# Substitutions in an antibody Fv against human PPT2

The target was human lysosomal thioesterase PPT2: SYKPVIVVHGLFDSSYSFRHLLEYINETHPGTVVTVLDLFDGRESLRPLWEQVQGFREAVVPIMAKAPQGVHLICYSQGGLVCRALLSVMDDHNVDSFISLSSPQMGQYGDTDYLKWLFPTSMRSNLYRICYSPWGQEFSICNYWHDPHHDDLYLNASSFLALINGERDHPNATVWRKNFLRVGHLVLIGGPDDGVITPWQSSFFGFYDANETVLEMEEQLVYLRDSFGLKTLLARGAIVRCPMAGISHTAWHSNRTLYETCIEPWLS

The starting Fv, numbered sequentially along each chain, was: VH: QVQLVQSGAEVKKPGSSVKVSCKASGGTFSHYAISWVRQAPGQGLEYLGYIIPIFGTANYNEKFKGRVTITADKSTSTAYMELSSLRSEDTAVYYCARVGYDSYGYEPFDYWGQGTMVTVSS VL: DVVMTQSPLSLPVTLGQPASISCRSSQSLVYSDGNTYLYWFQQRPGQSPRRLIYKVSNRDSGVPDRFSGSGSGTDFTLKISRVEAEDVGVYYCMQGTHWPYTFGQGTKLEIK

A model of the two together, with the target as the first chain:
């Protein structure tokens, strides 16, 4: 039998968005128990990410307890950050494959078409003024906003991303790294035509330098210092990179070729 | 110059709802947070919650346990606070206040509305 | 919730004399960015509150220089070097570091 699959959605999302993904899993892995967690839906996805992590932790505990052989996580967009933090704070998780589906793992710096619904005028050069304050950090998008032109403010004010990345000192950082390293595989999925995640390489732990030149994962300080275990996972052969062009942000969970290429092999 | 103008006083019965408006002028409405603070007669100040209009959702003080709804209409530069299941202890002046920002981020309450008296009595 | 405790709650002062109001928080108000989000407000009789001091010690525009704020961590003070008749009202501290943001009980300043 196949390990259970837990699905975590993104910003302004719902379980209906994953209906095609559920069909694909049923076709290729019949009998698999798939749970799409329906927490923090819609506007509730703007709640602070630490609050979301706590809520999702409470929901996954009974699922993991029923599956001592392990589970898989498929985490979409903002949900990939929730999942990564979850894997860091749970010393008892049994996750085999963590599948990060176009998630802003190193942050977001874009007012793309998806964000234009949220921001009707261009805001990316000014959003740091809102986000790098206690008032702004009470909203999820500010928890992973990463303005490369105000990196000092990001490093000091981020209540979430700078912490789970080990970019700012935290007393739990060693424990978080140990917990995250218990994952069997880290599967990174994304692509240049996403249209929302900016830069799209954030889904692969790449990000802008101060000149908006993308530095890849292996060029990032957090990788080089192995702050939360990326270098260790890569050395183990546990990181799988699956880039795919031609897929927009809302289509990752409804593209059969993407599923068959990037997701299906990891659902043992 | 920023001004916050609130709707007029209201008298309500227990169990009903009240919706107070706060219209902002002068400045960029969508960028500021609009806070709601109340003051019962002869009492101190109590923070209900705030909204950042560009996010379209609010952060609430848990004390009010889903009785407060804070919204914003960017097209009219107006924030709203609705309090439901009213009790006599909700009798208070309700203020909106702006959380403005400058080059160093948000600074709370640089401008206050005139206040809206809400009286809850049978 | 962070508890903000003001002392005294009632402060009768002779015109021209100094006044001092204490505010203590139940937790440090230093945020991760190094800033301390501690504020002082004045509410004159029959009026809306008005901000006097932001981030511990910064006077707002139009606030006379006889008002000063100081403190760190959990202990903060508002001082008025020479009280004037127009200073009558209630003074509140507020913290903006830890949601939900909270106010002190208020200190009523009166001329005796």
């Amino acid at each position: 039998s196949y390990k259970p699959v837990i699905v975590v959605h993104g910003l302004f999302d719902s379980s209906y968005s994953f209906r095609h993904l559920l069909e694909y899993i049923n076709e290729t892995h019949p009998g698999t128990v798939v749970t799409v967690l329906d927490l923090f839906d819609g506007r509730e996805s703007l709640r602070p990410l630490w609050e979301q992590v706590q809520g999702f932790r409470e929901a996954v505990v009974p699922i993991m307890a029923k599956a001592p052989q392990g589970v898989h996580l498929i985490c979409y967009s903002q949900g990939g950050l929730v999942c990564r933090a979850l894997l860091s704070v749970m010393d008892d998780h049994n996750v085999d494959s963590f599948i990060s589906l176009s998630s802003p793992q190193m942050g977001q710096y874009g007012d793309t078409d998806y964000l234009k619904w949220l921001f009707p005028t261009s805001m990316r050069s000014n959003l740091y003024r809102i986000c790098y304050s206690p008032w702004g950090q009470e909203f999820s998008i500010c928890n992973y906003w990463h303005d490369p032109h105000h990196d000092d403010l990001y490093l000091n004010a981020s209540s979430f991303l700078a912490l789970i990345n080990g970019e700012r000192d935290h007393p739990n950082a060693t424990v978080w790294r140990k917990n995250f390293l218990r994952v069997g595989h880290l599967v990174l999925i994304g692509g240049p035509d996403d249209g929302v995640i900016t830069p799209w390489q954030s889904s692969f732990f790449g990000f802008y330098d101060a000149n908006e030149t993308v530095l890849e994962m292996e060029e990032q300080l957090v990788y080089l210092r192995d702050s939360f275990g990326l270098k260790t996972l890569l050395a183990r052969g546990a990181i799988v990179r699956c880039p795919m062009a031609g897929i927009s942000h809302t289509a990752w969970h409804s593209n059969r070729t993407l599923y068959e290429t990037c997701i299906e092999p990891w659902l043992s | 110059q920023v001004q916050l103008v609130q709707s007029g006083a209201e008298v309500k019965k227990p169990g009903s709802s009240v919706k107070v408006s706060c219209k902002a002028s002068g400045g960029t409405f969508s960028h500021y947070a609009i806070s709601w603070v109340r003051q019962a007669p002869g009492q101190g100040l109590e923070y209900l919650g705030y909204i950042i209009p560009i996010f379209g959702t609010a952060n609430y003080n848990e004390k009010f346990k889903g009785r407060v709804t804070i919204t914003a209409d960017k097209s009219t530069s107006t924030a709203y606070m609705e309090l439901s299941s009213l009790r006599s202890e909700d009798t208070a002046v309700y203020y909106c206040a702006r959380v403005g920002y400058d080059s160093y981020g948000y600074e709370p309450f640089d401008y206050w509305g005139q206040g809206t008296m809400v009286t809850v009595s049978s | 919730d962070v508890v903000m405790t003001q002392s005294p709650l009632s402060l009768p002062v002779t015109l021209g004399q100094p006044a001092s109001i204490s505010c203590r928080s139940s937790q440090s108000l230093v945020y991760s960015d190094g800033n301390t989000y501690l504020y002082w407000f004045q509410q004159r009789p029959g009026q809306s509150p008005r901000r006097l001091i932001y981030k511990v010690s910064n006077r707002d525009s139009g606030v006379p220089d006889r008002f000063s704020g100081s403190g760190s961590g959990t202990d903060f003070t508002l001082k008025i070097s020479r009280v004037e008749a127009e200073d009558v009202g209630v003074y509140y501290c507020m913290q903006g570091t830890h949601w939900p943001y909270t106010f002190g009980q208020g200190t009523k300043l009166e001329i005796k």

All structures and binding outcomes here were computational predictions, not measurements.

## Heavy His31Ser and light His98Glu

This pair was flagged as possibly making no difference to predicted affinity, so the starting design stayed. In CDR-H1, heavy His31 had rested against target Met123, whereas serine met target Phe119. Light position 98 made no lasting contact with either side chain.

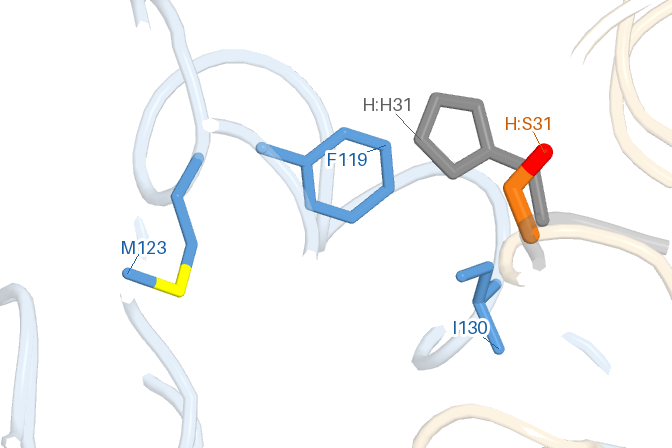
Heavy His31Ser, with the old side chain gray, the new one orange, and target Phe119, Met123 and Ile130 blue. Each close-up shows one of several predicted models, with close polar atoms joined by dashes; some don't hold up in repeat predictions, and the text doesn't count them.

## Heavy His31Ser and Ala33Val

For predicted binding, these substitutions were detrimental and were dropped. Heavy Ser31 gave up target Met123 and only grazed target Ile130. Heavy Val33 reached target Trp135, which alanine had not steadily touched, but heavy Tyr106 lost that tryptophan. The branched valine may have crowded the site, though it was never tested alone.

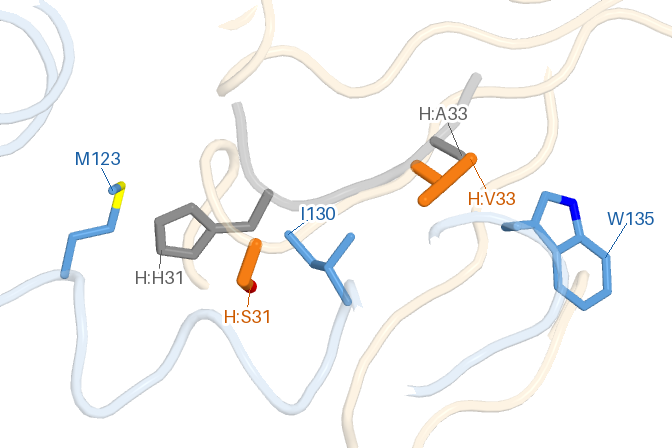
Heavy His31Ser and Ala33Val with target Met123, Ile130 and Trp135.

## Heavy His31Ser and Gly100Ser

With this pair, predicted binding moved downward, and neither substitution was kept. Heavy Ser31 again made only glancing contacts. Heavy position 100 stayed off the target, yet nearby in CDR-H3, Tyr106 lost target Ile130 and Pro108 lost target Trp135, suggesting a shift in the loop.

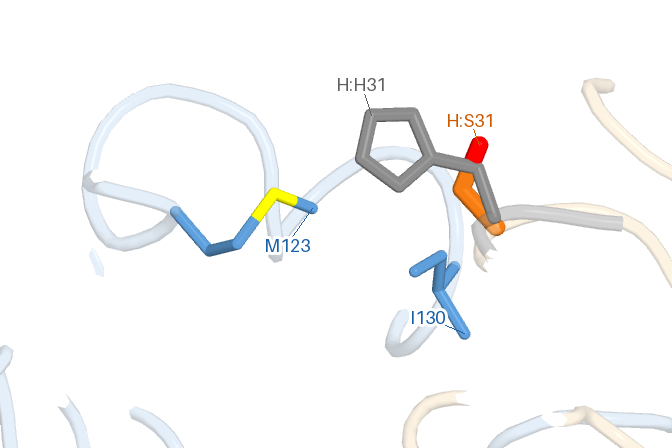
Heavy His31Ser with target Met123 and Ile130.

## Heavy Val99Gly and light Tyr101Phe

The candidate with these substitutions was a stronger predicted binder than the start and became the best design so far. Heavy Val99 had touched target Trp135, and glycine gave that up. Light Tyr101 had hydrogen-bonded to the backbone of target Pro134 and Trp135, while phenylalanine, lacking the hydroxyl, lay against both residues. Trimming the two side chains may have let the bulky tryptophan settle better, but neither substitution could be credited separately.

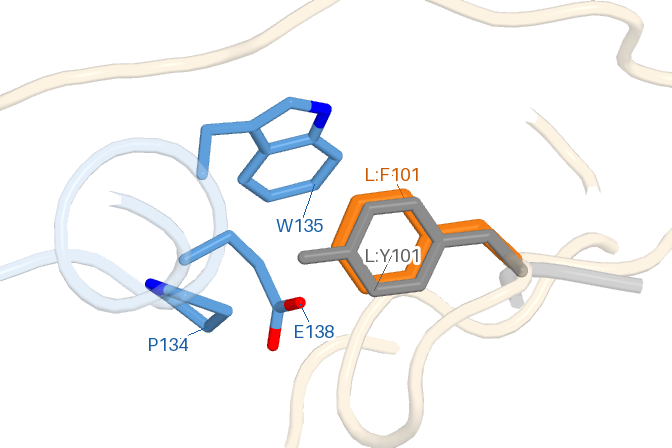
Light Tyr101Phe with target Pro134, Trp135 and Glu138.

## Heavy His31Ser and Ala58Thr with light His98Gln

In this binder, the three substitutions reduced predicted binding and were discarded. Heavy Ser31 only brushed target Met123, where histidine had packed. Heavy Ala58 had skimmed target Arg47 and Phe139, and threonine skimmed just the latter. Light Gln98 stayed clear of the target. These small changes did not identify a cause.

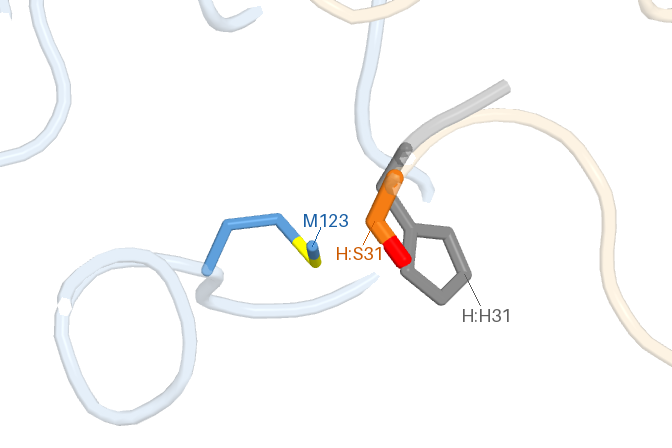
Heavy His31Ser with target Met123.

## Heavy Asn59Arg

Heavy Asn59Arg registered as possibly neutral for predicted affinity and was not adopted. In CDR-H2, asparagine had hydrogen-bonded to target Arg47 and Glu138. The longer arginine formed salt bridges with target Glu51 and Glu138 and lay along target Pro48 and Phe139. It also brought positive charge close to target Arg47, which may have offset those gains.

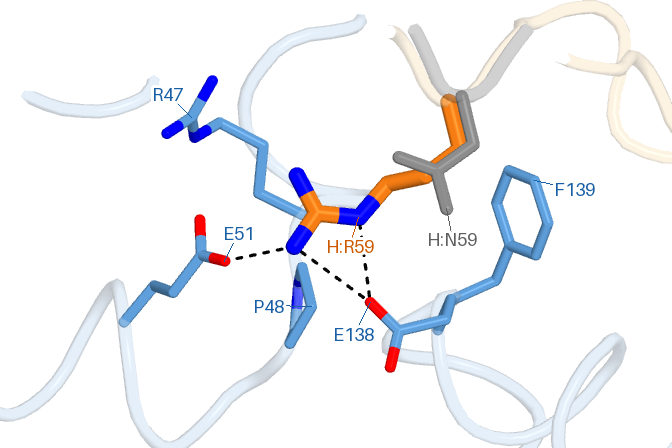
Heavy Asn59Arg with target Arg47, Pro48, Glu51, Glu138 and Phe139.

## Heavy His31Ser with light His98Gln and Trp99Phe

For computed binding, this combination was harmful and was set aside. Heavy Ser31 lost target Met123, and light Gln98 made no stable contact. Light Phe99 still met target Glu138, as tryptophan had, but with a smaller ring. Heavy Tyr47 also lost its hydrogen bond to target Trp135, so the surrounding fit may have loosened.

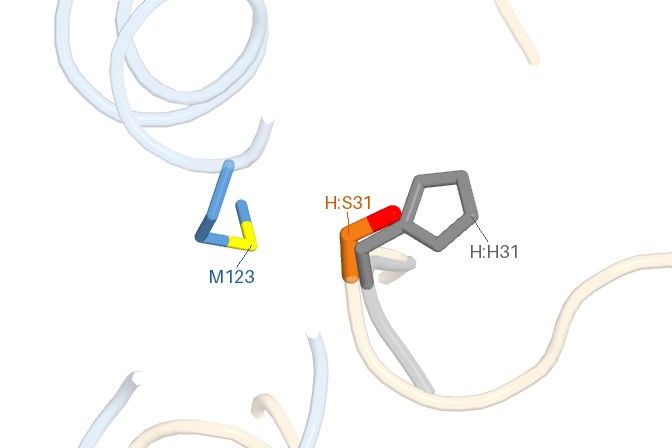
Heavy His31Ser shown with target Met123.

## Light Ser32Thr

Light Ser32Thr moved predicted binding in neither direction, leaving the best design so far in place. Threonine preserved serine's hydrogen bond to the backbone of target Asn156. Both side chains carry a hydroxyl, and the extra methyl group apparently added little.

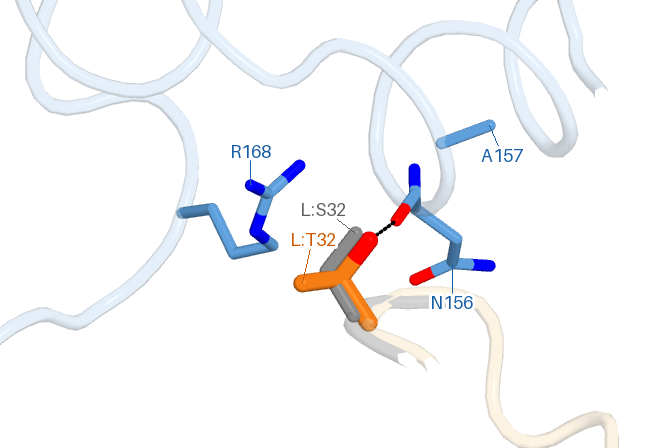
Light Ser32Thr with target Asn156, Ala157 and Arg168.

## Heavy Asn59Arg and light His98Arg

The candidate with both arginines was predicted to bind slightly more strongly than the best design so far, and replaced it. Heavy Arg59 again exchanged asparagine's hydrogen bonds for salt bridges to target Glu51 and Glu138. Because that substitution alone had been neutral, light Arg98 probably contributed. Like the histidine before it, however, it had no steady target contact to explain the gain.

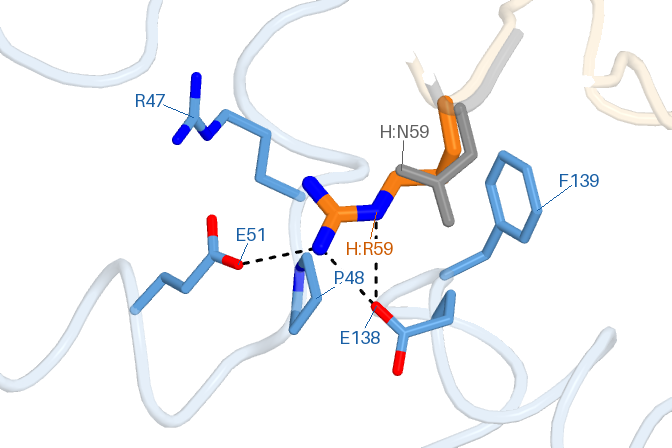
Heavy Asn59Arg among target Arg47, Pro48, Glu51, Glu138 and Phe139.

## Heavy His31Asp and Glu62Gln

In this binder, the pair did not appreciably alter predicted binding and was not kept. Heavy Asp31 retained histidine's contact with target Met123 and added a salt bridge to target Arg129. In the framework, heavy Gln62 lost glutamate's faint contact with target Arg47. Gaining one favorable charge while removing another may have balanced out.

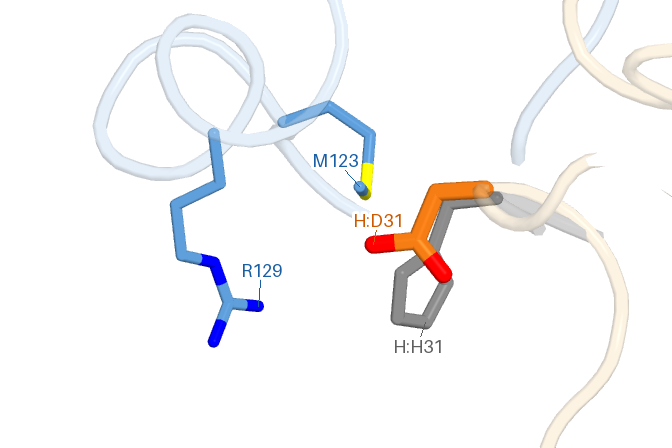
Heavy His31Asp with target Met123 and Arg129.

## Heavy Thr57Ala, Glu62Gln and Gly100Ser

These substitutions were flagged as possibly leaving predicted affinity unchanged, and none was carried forward. Heavy Ala57 sat against target Leu46 and Phe139 as threonine had, suggesting that the hydroxyl was dispensable. Heavy Gln62 and Ser100 made no lasting contacts. Serine at heavy position 100 therefore appeared tolerable in this setting.

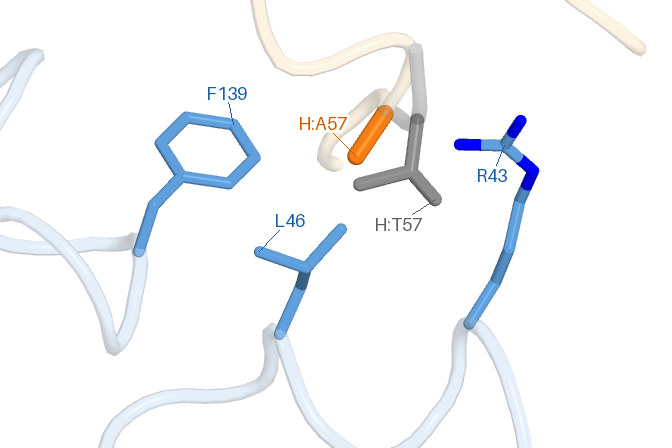
Heavy Thr57Ala with target Arg43, Leu46 and Phe139.

## Heavy Thr57Gly

For predicted binding, heavy Thr57Gly was neutral, and the best design so far stood. Without a side chain, the position scarcely reached target Leu46 and Phe139. Threonine's packing there apparently mattered little, or was compensated elsewhere.

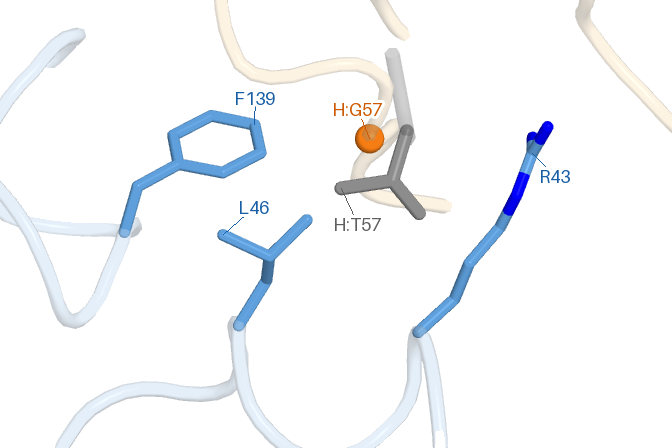
Heavy Thr57Gly with target Arg43, Leu46 and Phe139.

## Heavy His31Asp and Thr57Gly

With this pair, predicted binding moved slightly upward, and both substitutions were kept. Heavy Gly57 again mostly released target Leu46 and Phe139. Heavy Asp31 held on to target Met123, which heavy Ile54 now touched too. Glycine alone had been neutral, pointing to aspartate or the combination. No salt bridge to target Arg129 appeared this time, so it could not account for the gain.

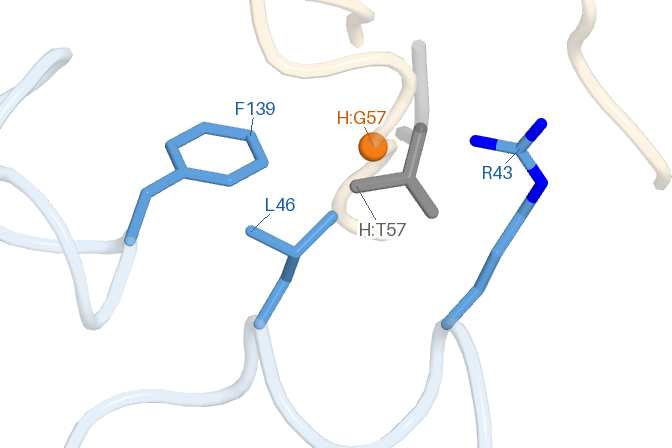
Heavy Thr57Gly shown with target Arg43, Leu46 and Phe139.

## Heavy Gly57Met and Pro108Lys

The candidate with these substitutions was a far weaker predicted binder than the best design so far and was rejected. Heavy Met57 pressed against target Arg43, Glu44 and Leu46, where glycine had made little contact. Heavy Lys108 still met target Trp135, but replaced a rigid ring with a flexible, charged chain. Crowding by methionine or disruption of CDR-H3 by lysine could each have been responsible.

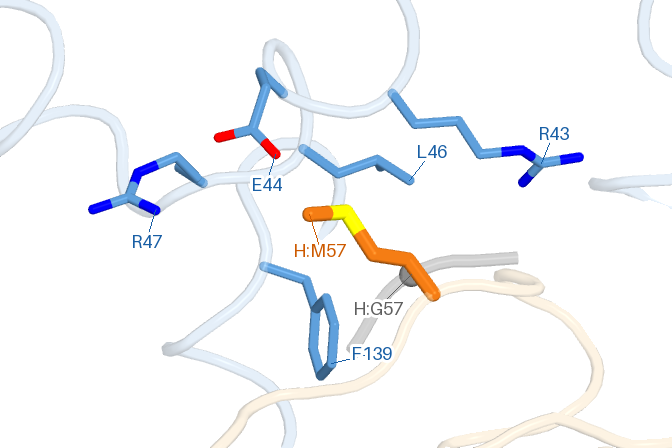
Heavy Gly57Met with target Arg43, Glu44, Leu46, Arg47 and Phe139.

## The resulting design

The best design overall was: VH: QVQLVQSGAEVKKPGSSVKVSCKASGGTFSDYAISWVRQAPGQGLEYLGYIIPIFGGARYNEKFKGRVTITADKSTSTAYMELSSLRSEDTAVYYCARGGYDSYGYEPFDYWGQGTMVTVSS VL: DVVMTQSPLSLPVTLGQPASISCRSSQSLVYSDGNTYLYWFQQRPGQSPRRLIYKVSNRDSGVPDRFSGSGSGTDFTLKISRVEAEDVGVYYCMQGTRWPFTFGQGTKLEIK

It carried heavy His31Asp, Thr57Gly, Asn59Arg and Val99Gly, plus light His98Arg and Tyr101Phe. Its predicted binding was far better than that of the start, and its interface was modelled with confidence.

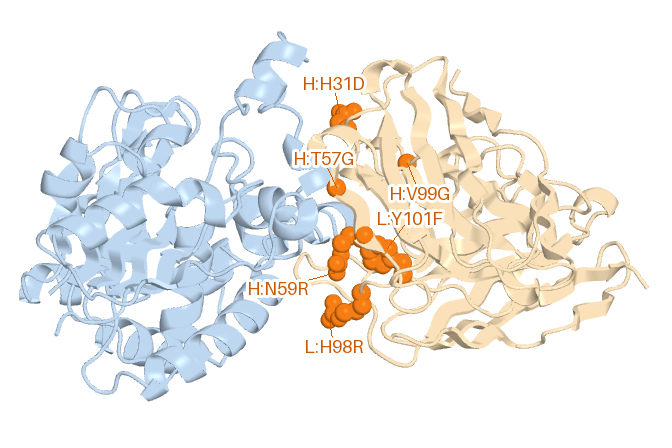
The final complex, with the target pale blue, the binder pale orange, and side chains that differ from the start as orange spheres.

## What the predictions favored against PPT2

The predictions favored a largely aromatic pocket around target Pro134 and Trp135, built from heavy Tyr47, Tyr50, Tyr106 and Pro108 and light Tyr31, Tyr37, Tyr39, Met94 and Phe101. The clearest gain came here, from pairing heavy Gly99 with light Phe101.

Hydrophobic heavy Ile52, Ile54 and Phe55 covered a second patch that included target Phe119, Leu127, Ile130 and Phe139, while light Ser32 and Asp33 hydrogen-bonded to the backbone of target Asn156. Smaller gains came from heavy Arg59, bridging target Glu51 and Glu138, together with light Arg98, and from heavy Asp31 together with heavy Gly57.

Small side chains were tolerated at heavy position 57, whereas methionine there with heavy Lys108 was the main combination to avoid. Heavy Ser31 never featured in an improvement, and heavy Val33, heavy Thr58 and light Phe99 appeared only alongside it in weaker predicted binders, so their individual costs remained uncertain.